# Designing a minibinder against a cytokinin-activating enzyme

The target is cytokinin riboside 5'-monophosphate phosphoribohydrolase from Alphaproteobacteria. Its site combines an exposed strand, a helical surface bearing aromatic and charged side chains, and neighbouring loops.

Target sequence: MKISNVCVYCGSSNGNEPAYVEAGQEFGRILARSGVGLVYGGGGVGVMGAIARSVMAEGGRVTGIIPDFLSTKEVQLKEVTELIVTDSMHTRKWTMFERSDAFVALPGGVGTLEEVIEMMTWAQLGRHKCPIVFLNLNGFWDPLIALLDHMIKSGFARSNIRSIYSVVDKVGDILPRIEAAI

Starting binder, 71 residues: VKVVHGNVSPEEEAKARAKRRRFLQSIADILDDPDEDVDYEDAALAHYYFGGDPEVRAKALRKMAEIAAAQ

Modelled complex:
């Protein structure tokens, strides 16, 4: 099966070290050079802006999806290949799901976490088989993985939740992991 | 959904709609499948996220009632 688009969840800030932005930039280059489109939240700042600009600088495709109530208040990256404005956050999440063959979480804050956990919840509820991959850059997601393990041990999550996501340590391993899971 | 700029082909729109329809049907089938391990929280979340679909809504509410009655 061919990967046409990958949805990326990531931080709207740069984080506390250059490695976060650099990983976004590197993944953007990889997506563009592989002919894979980026689907993302439409913002122009932080890691989010960095990956989108990196894809476009390499001639790749970027689809930004932003709800209309944020279109006048948030710094949008208007230069994206396709800009979709949705009437709600719910419609935005549907549109991101519908347009994507896989989902990738780069480092980010609680908004990034909310997005990737929701997609994992959708996988539990509907058994979608789109890969969900965490870039565990320098152990960034180790606390989340530990928390999920704790939830399983405590009887609040089923152990099959581990089959819903994959973890890679290096940006270059993201697309190969997606391809292996399809 | 409003496309401000860019080009969305009818084929891509049809693919997206088909993906949504298949996903919603899968949720409805799972809610109604006695072999699936569906607890109260699963049914409640399906209703919350996908209850805009009439079949999902009806099956999620029925599942929650069934589980509550068995308590």
């Amino acid at each position: 099966m061919k990967i046409s688009n990958v949805c990326v969840y990531c931080g709207s800030s740069n984080g506390n070290e250059p490695a976060y932005v650099e990983a976004g930039q590197e993944f953007g280059r990889i997506l563009a050079r592989s002919g894979v489109g980026l689907v993302y939240g439409g913002g122009g700042v932080g890691v989010m802006g960095a990956i989108a600009r990196s894809v476009m600088a390499e001639g790749g495709r970027v689809t930004g999806i932003i709800p209309d109530f944020l279109s006048t208040k948030e710094v949008q990256l208007k230069e994206v290949t396709e800009l979709i404005v949705t009437d709600s956050m719910h419609t935005r999440k549907w549109t991101m799901f519908e347009r994507s063959d896989a989902f990738v979480a780069l480092p980010g804050g609680v908004g990034t976490l909310e997005e990737v956990i929701e997609m994992m919840t959708w996988a539990q509820l509907g058994r979608h088989k789109c890969p969900i991959v965490f870039l565990n850059l320098n152990g960034f997601w180790d606390p989340l993985i530990a928390l999920l393990d704790h939830m399983i041990k405590s009887g609040f999550a089923r152990s099959n939740i581990r089959s819903i996501y994959s973890v890679v340590d290096k940006v270059g391993d993201i697309l190969p992991r997606i391809e292996a899971a399809i | 959904v409003k496309v401000v700029h860019g080009n969305v082909s009818p084929e891509e729109e049809a693919k997206a709609r088909a993906k949504r329809r298949r996903f919603l049907q899968s949720i409805a089938d799972i809610l109604d499948d006695p072999d699936e391990d569906v607890d109260y929280e699963d049914a409640a979340l399906a209703h919350y996220y996908f209850g805009g679909d009439p079949e999902v809504r009806a099956k999620a509410l029925r599942k929650m009632a069934e589980i509550a009655a068995a308590q």

All structures and binding effects here are computed and would need confirming by experiment. Each mutant is made from, and compared with, the best design so far, called the incumbent. Substitutions are always in the binder.

## 1. What does V8D do to binding?

Binder V8, in a loop, rests against target R99. Aspartate leaves predicted binding essentially unchanged, so the starting design remains the incumbent. Despite its complementary charge, D8 finds no stable partner, which suggests that the valine contact contributes little.

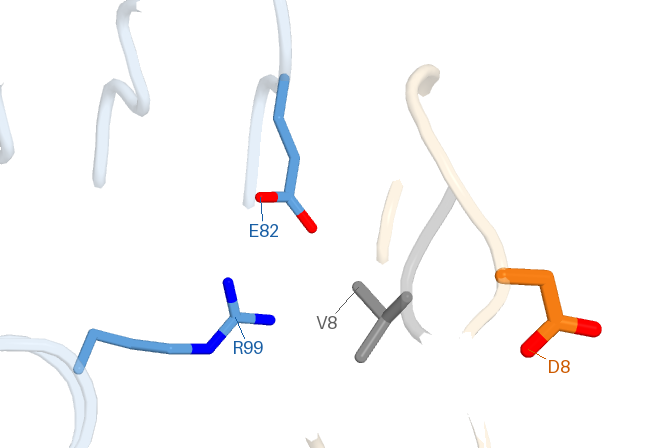
V8D beside target E82 and R99, with the old side chain gray, the new one orange and target residues blue. Only one of the repeated predictions is pictured each time, with dashes for its possible hydrogen bonds; the discussion ignores those that don't recur across predictions.

## 2. How do D39E, D42E and F50Y fare together?

Binder D39 and D42 form salt bridges with target R158, while F50 lies against target W94 and W122. The mutant is expected to be a much weaker binder and is dropped. It has no reliably modelled placement. Longer acids might misalign the bridges, or the hydroxyl might suit the tryptophans poorly, but these effects cannot be separated.

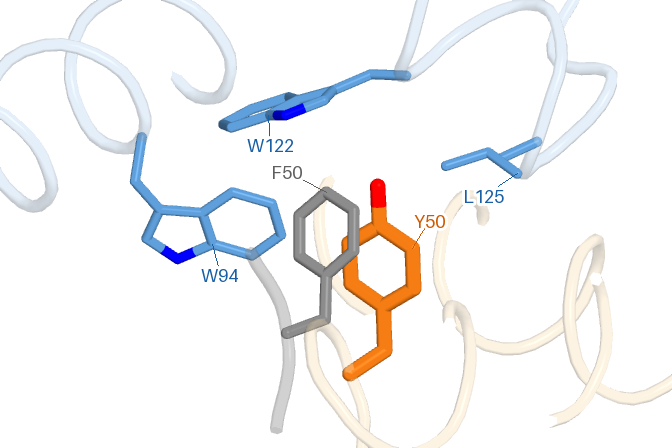
F50Y with target W94, W122 and L125.

## 3. What happens with V8Q?

Glutamine replaces the loop valine that touches target R99. Predicted binding is about the same, and the incumbent stays. Q8 both contacts R99 and hydrogen-bonds to it, but an exposed hydrogen bond may merely replace one with water.

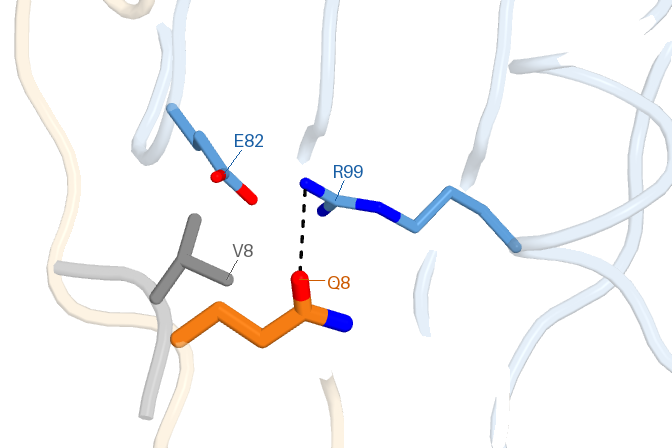
V8Q near target E82 and R99.

## 4. What follows from H5Q, F23Y and A46I?

On the binder's strand, H5 hydrogen-bonds to the backbone of target K78, V80 and L83 and touches E82 and L83. F23, in the first helix, nestles among target W94, F97, W122, G126 and H128. A46, in the second, only grazes target L125.

The combination is predicted to strengthen binding and becomes the incumbent. Q5 keeps the hydrogen bonds, Y23 adds one to the target's W122 backbone, and I46 reaches L125. Binder I27 and D42 also meet L125 as L45 leaves it, and binder K15 pairs with target D101. Fuller cover of the leucine and the new hydrogen bond may both help, though no substitution can be credited alone.

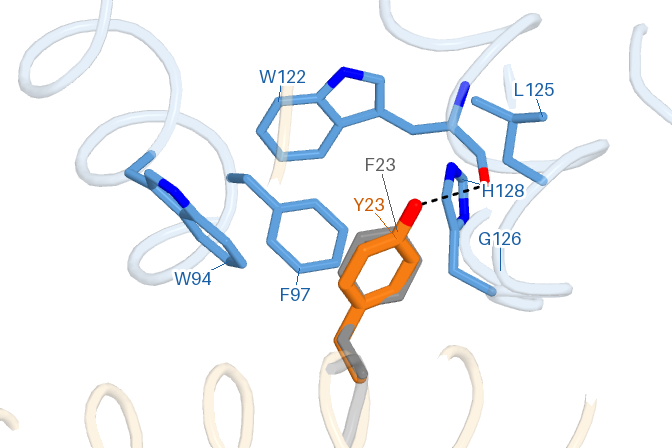
F23Y among target W94, F97, W122, L125, G126 and H128.

## 5. How does Y23L compare?

Binder Y23 occupies the target's aromatic patch and bonds to the W122 backbone. Leucine is predicted to weaken binding, so tyrosine stays. L23 loses that bond and the contact with target H128, while binder I27 and Y49 leave target L125. A smaller side chain without a hydroxyl probably fits less completely.

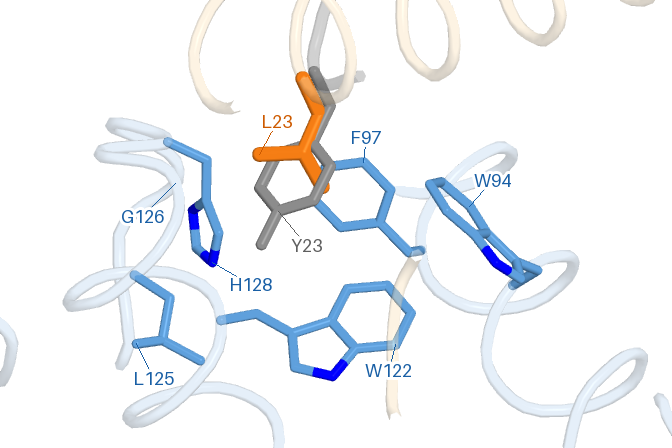
Y23L with target W94, F97, W122, G126 and H128.

## 6. What is the effect of I30L?

Binder I30, in the first helix, lies against target G126 and R127. The mutant is expected to be a weaker binder and is set aside. L30 keeps both partners, but binder D37 loses its salt bridge to target R158, and binder L45 and F50 replace I27 on target L125. Different branching may shift the surrounding packing.

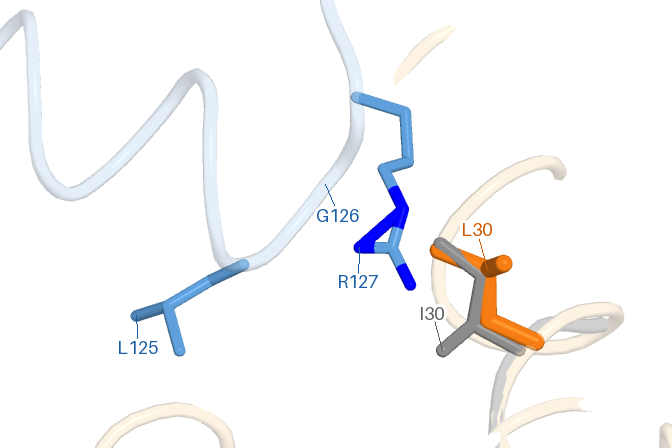
I30L beside target L125, G126 and R127.

## 7. What comes of N7S, E12D and K19R?

Binder N7 brushes target E82, and E12 brushes target N5 and R99. Binder K19 lies along target F97 and E98, hydrogen-bonding to the F97 and S100 backbone.

These substitutions are predicted to weaken binding and are not kept. S7 remains marginal and D12 has no lasting contact. R19 trades the F97 hydrogen bond for one to E98 and pairs with target D101, which binder K15 loses. Binder R20 also packs less against E98. Arginine may simply displace useful contacts, though its effect is not isolated.

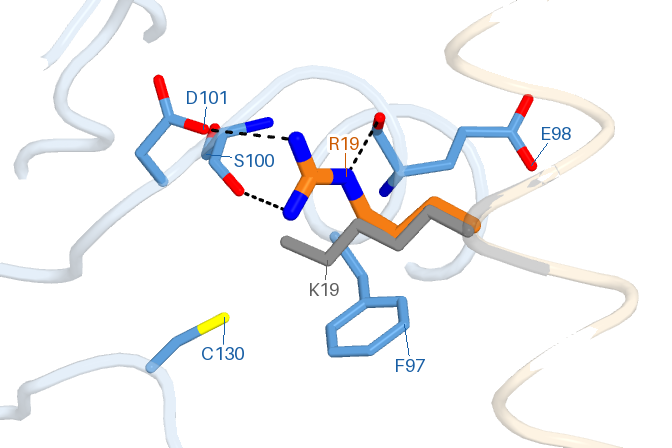
K19R with target F97, E98, S100 and D101.

## 8. How do E12Q, R20H and E36D affect binding?

Binder E12 sits at the interface's edge, R20 lies against target W94 and forms a salt bridge with E98, and binder E36 pairs with target R127. A large weakening of binding is predicted, so the incumbent stands. Q12 remains peripheral and D36 keeps its bridge, but H20 offers E98 a hydrogen bond in place of the charge pair. That loss is a plausible contributor.

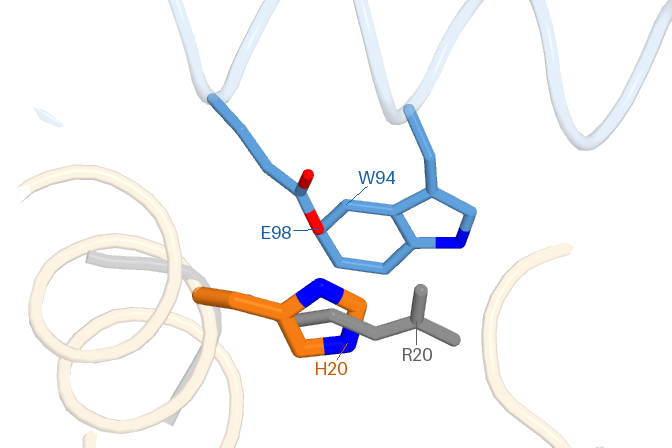
R20H beside target W94 and E98.

## 9. What does Y23H change?

Histidine replaces the binder tyrosine that bonds to the target's W122 backbone. This mutant is expected to be a weaker binder and is discarded. H23 touches the same residues but lacks that bond, and binder F50 replaces I27 on target L125. As with leucine, tyrosine's reach and hydroxyl seem to be missed.

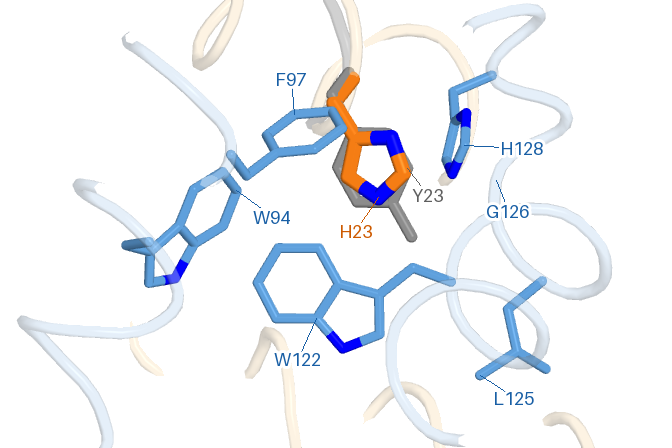
Y23H among target W94, F97, W122, G126 and H128.

## 10. How does V8F fare?

In the incumbent, binder V8 only skims target E82 and R99. Phenylalanine is predicted to strengthen binding and is carried forward. F8 settles against target E82, I84 and R99. Nearby, binder E12 and E13 gain salt bridges to target R61 and R99 respectively, and binder A16 meets R99. The broad ring probably covers surface that valine, aspartate and glutamine leave exposed.

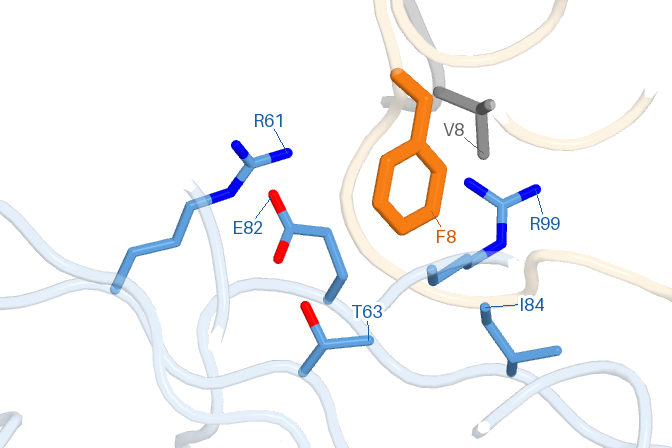
V8F with target R61, T63, E82, I84 and R99.

## 11. What happens with F50N?

Binder F50, in the second helix, contacts target W94 and W122. Asparagine is expected to make a far weaker binder and is rejected. N50 touches only W94, binder D39 and D42 lose their bridges to target R158, and binder I27 leaves target L125. A small polar group seems unable to anchor this helix against the tryptophans.

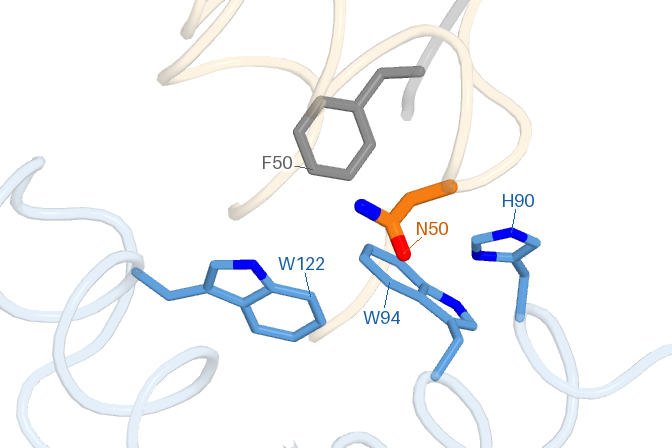
F50N with target H90, W94 and W122, the old binder overlaid on the new pose.

## 12. What do K2W, G6K and D42T do together?

Binder K2 pairs backbone to backbone with target V85, and G6 grazes target T81 and E82. Binder D42 touches target L125 and bridges to R158.

The mutant is predicted to weaken binding sharply and is dropped. W2 keeps the pairing and adds packing on target D68 and V85, but K6 finds no steady partner and T42 loses the bridge. Removing the charge or glycine's flexibility could each be costly.

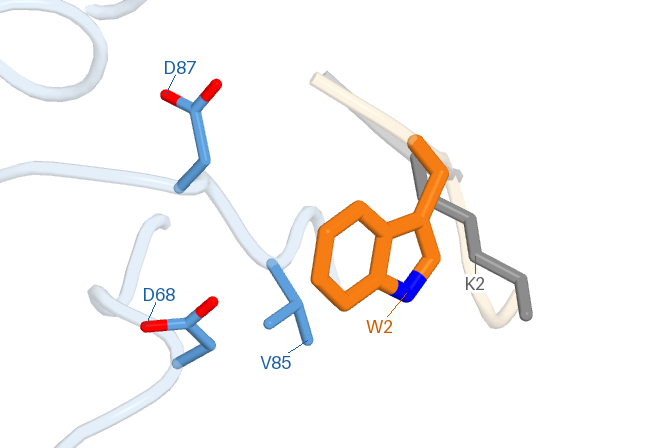
K2W near target D68, V85 and D87.

## 13. What follows from V4I, R20K and L24A?

Binder V4 pairs with the backbone of target L83 and touches L83 and V85. Binder R20 and L24 cover target W94, with R20 also bridging to E98. A much weaker binder is expected, and the incumbent stays. No dependable structure emerges to explain why, although lysine and alanine might leave W94 less covered.

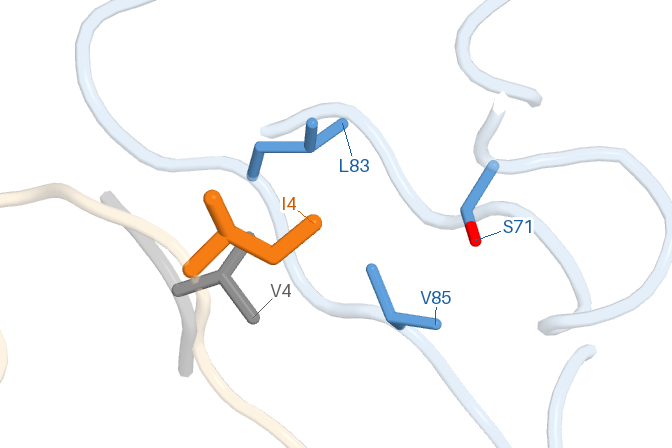
V4I beside target S71, L83 and V85.

## 14. How do F8I, K19Q and Y23K compare?

Binder F8 covers target E82, I84 and R99, K19 bonds to the target's F97 and S100 backbone, and Y23 fills the aromatic patch. These substitutions are predicted to weaken binding greatly and are not kept. The modelled placement is uncertain. Losing both rings is a plausible cause, but blame cannot be divided.

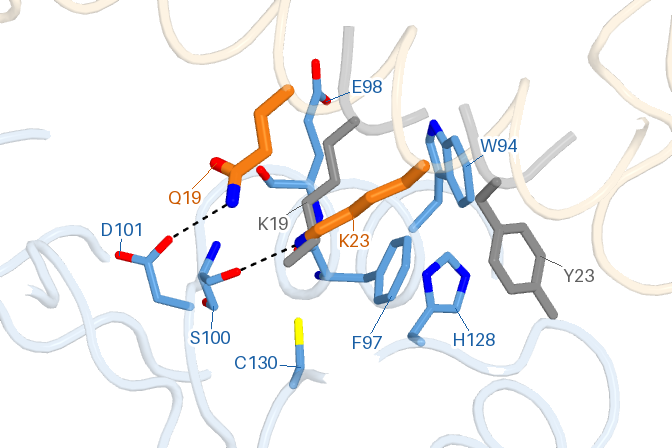
Y23K and K19Q with target W94, F97, E98, S100, D101 and H128.

## 15. What comes of Q5R, R20L and D42Q?

Binder Q5 hydrogen-bonds to the backbone of target K78, V80 and L83, while binder R20 and D42 pair with target E98 and R158 respectively. The mutant is expected to bind far more weakly and is set aside. Its contacts cannot be modelled with confidence, but neutral leucine and glutamine could not preserve those salt bridges.

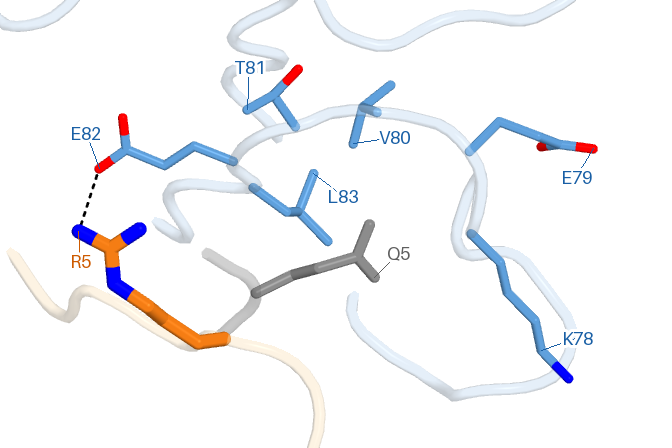
Q5R beside target K78, V80, E82 and L83.

## 16. What is the effect of R20Y?

Binder R20 spans target W94 and E98. Tyrosine alone is predicted to weaken binding severely, so arginine stays. No trustworthy arrangement is found. Since mutants containing histidine, lysine or leucine here also fare badly, the site probably needs arginine's combination of charge, reach and flat packing surface.

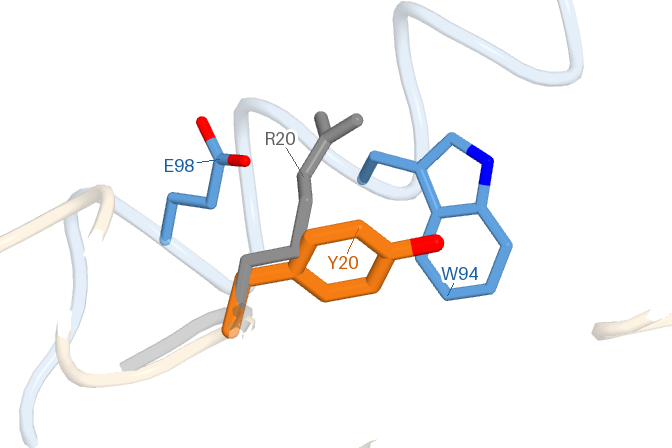
R20Y with target W94 and E98.

## 17. What does K2Q change?

Binder K2 holds target V85 through a backbone hydrogen bond. Glutamine makes no appreciable difference to predicted binding, and the incumbent remains. Q2 keeps the bond, suggesting that the side chain matters little.

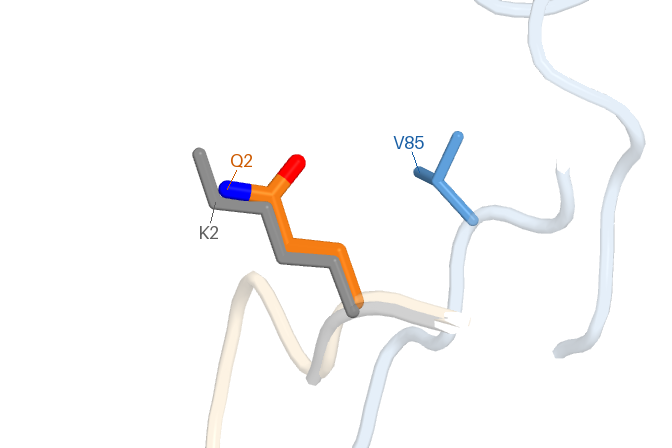
K2Q beside target V85.

## 18. How do A16S, Y23F and I30Q fare?

Binder A16 touches target E98 and R99, Y23 bonds to the target's W122 backbone, and I30 rests on target G126 and R127. The mutant is expected to be a much weaker binder and is discarded.

S16 loses R99, F23 lacks the hydrogen bond, and Q30 trades G126 packing for a bond to the target's L125 backbone. Binder F8 also leaves target E82 and I84. Several losses probably add up.

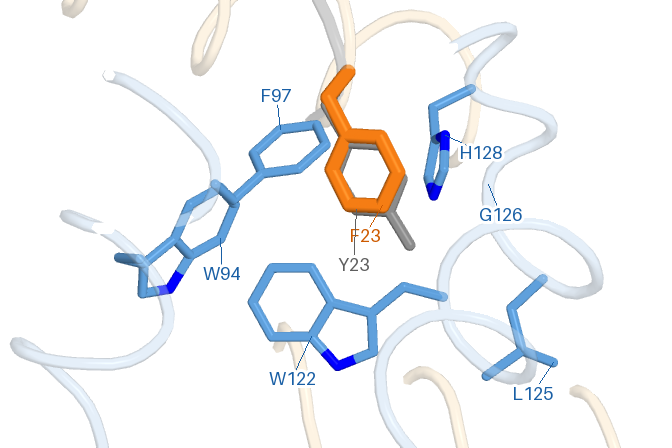
Y23F among target W94, F97, W122, G126 and H128.

## What the target wants from a binder

The best design is mutant 10, carrying H5Q, V8F, F23Y and A46I. It is expected to be a much stronger binder than the starting design, and its interface is modelled confidently.

Final sequence: VKVVQGNFSPEEEAKARAKRRRYLQSIADILDDPDEDVDYEDAALIHYYFGGDPEVRAKALRKMAEIAAAQ

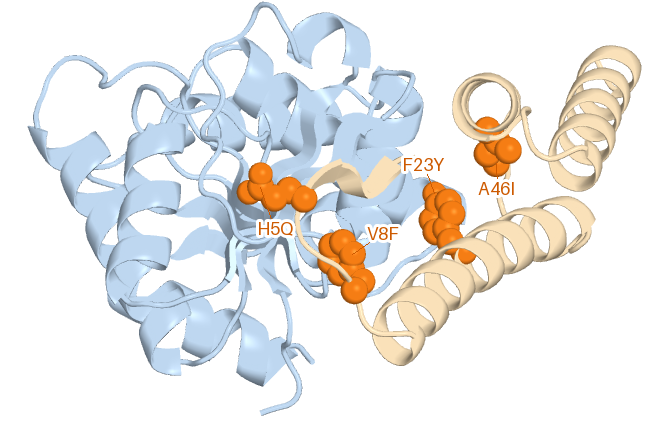
The final complex, with the target pale blue, the binder pale orange and side chains that differ from the start as orange spheres.

The predictions favor a binder strand whose positions 2, 4 and 5 pair with target L83 and V85, followed by a large hydrophobic ring at 8 covering target I84 and R99. At the target's W94 and W122, they favor binder Y23, with its hydroxyl, and F50. Binder R20 should bridge to target E98, and isoleucine suits binder position 30.

With less direct evidence, they support keeping binder K19, hydrophobic residues at 24, 27 and 46, and acids at 36, 37, 39 and 42 facing target R127 and R158. They argue against replacing R20, shrinking the rings at 23 and 50, or assuming that swaps as mild as isoleucine to leucine are harmless.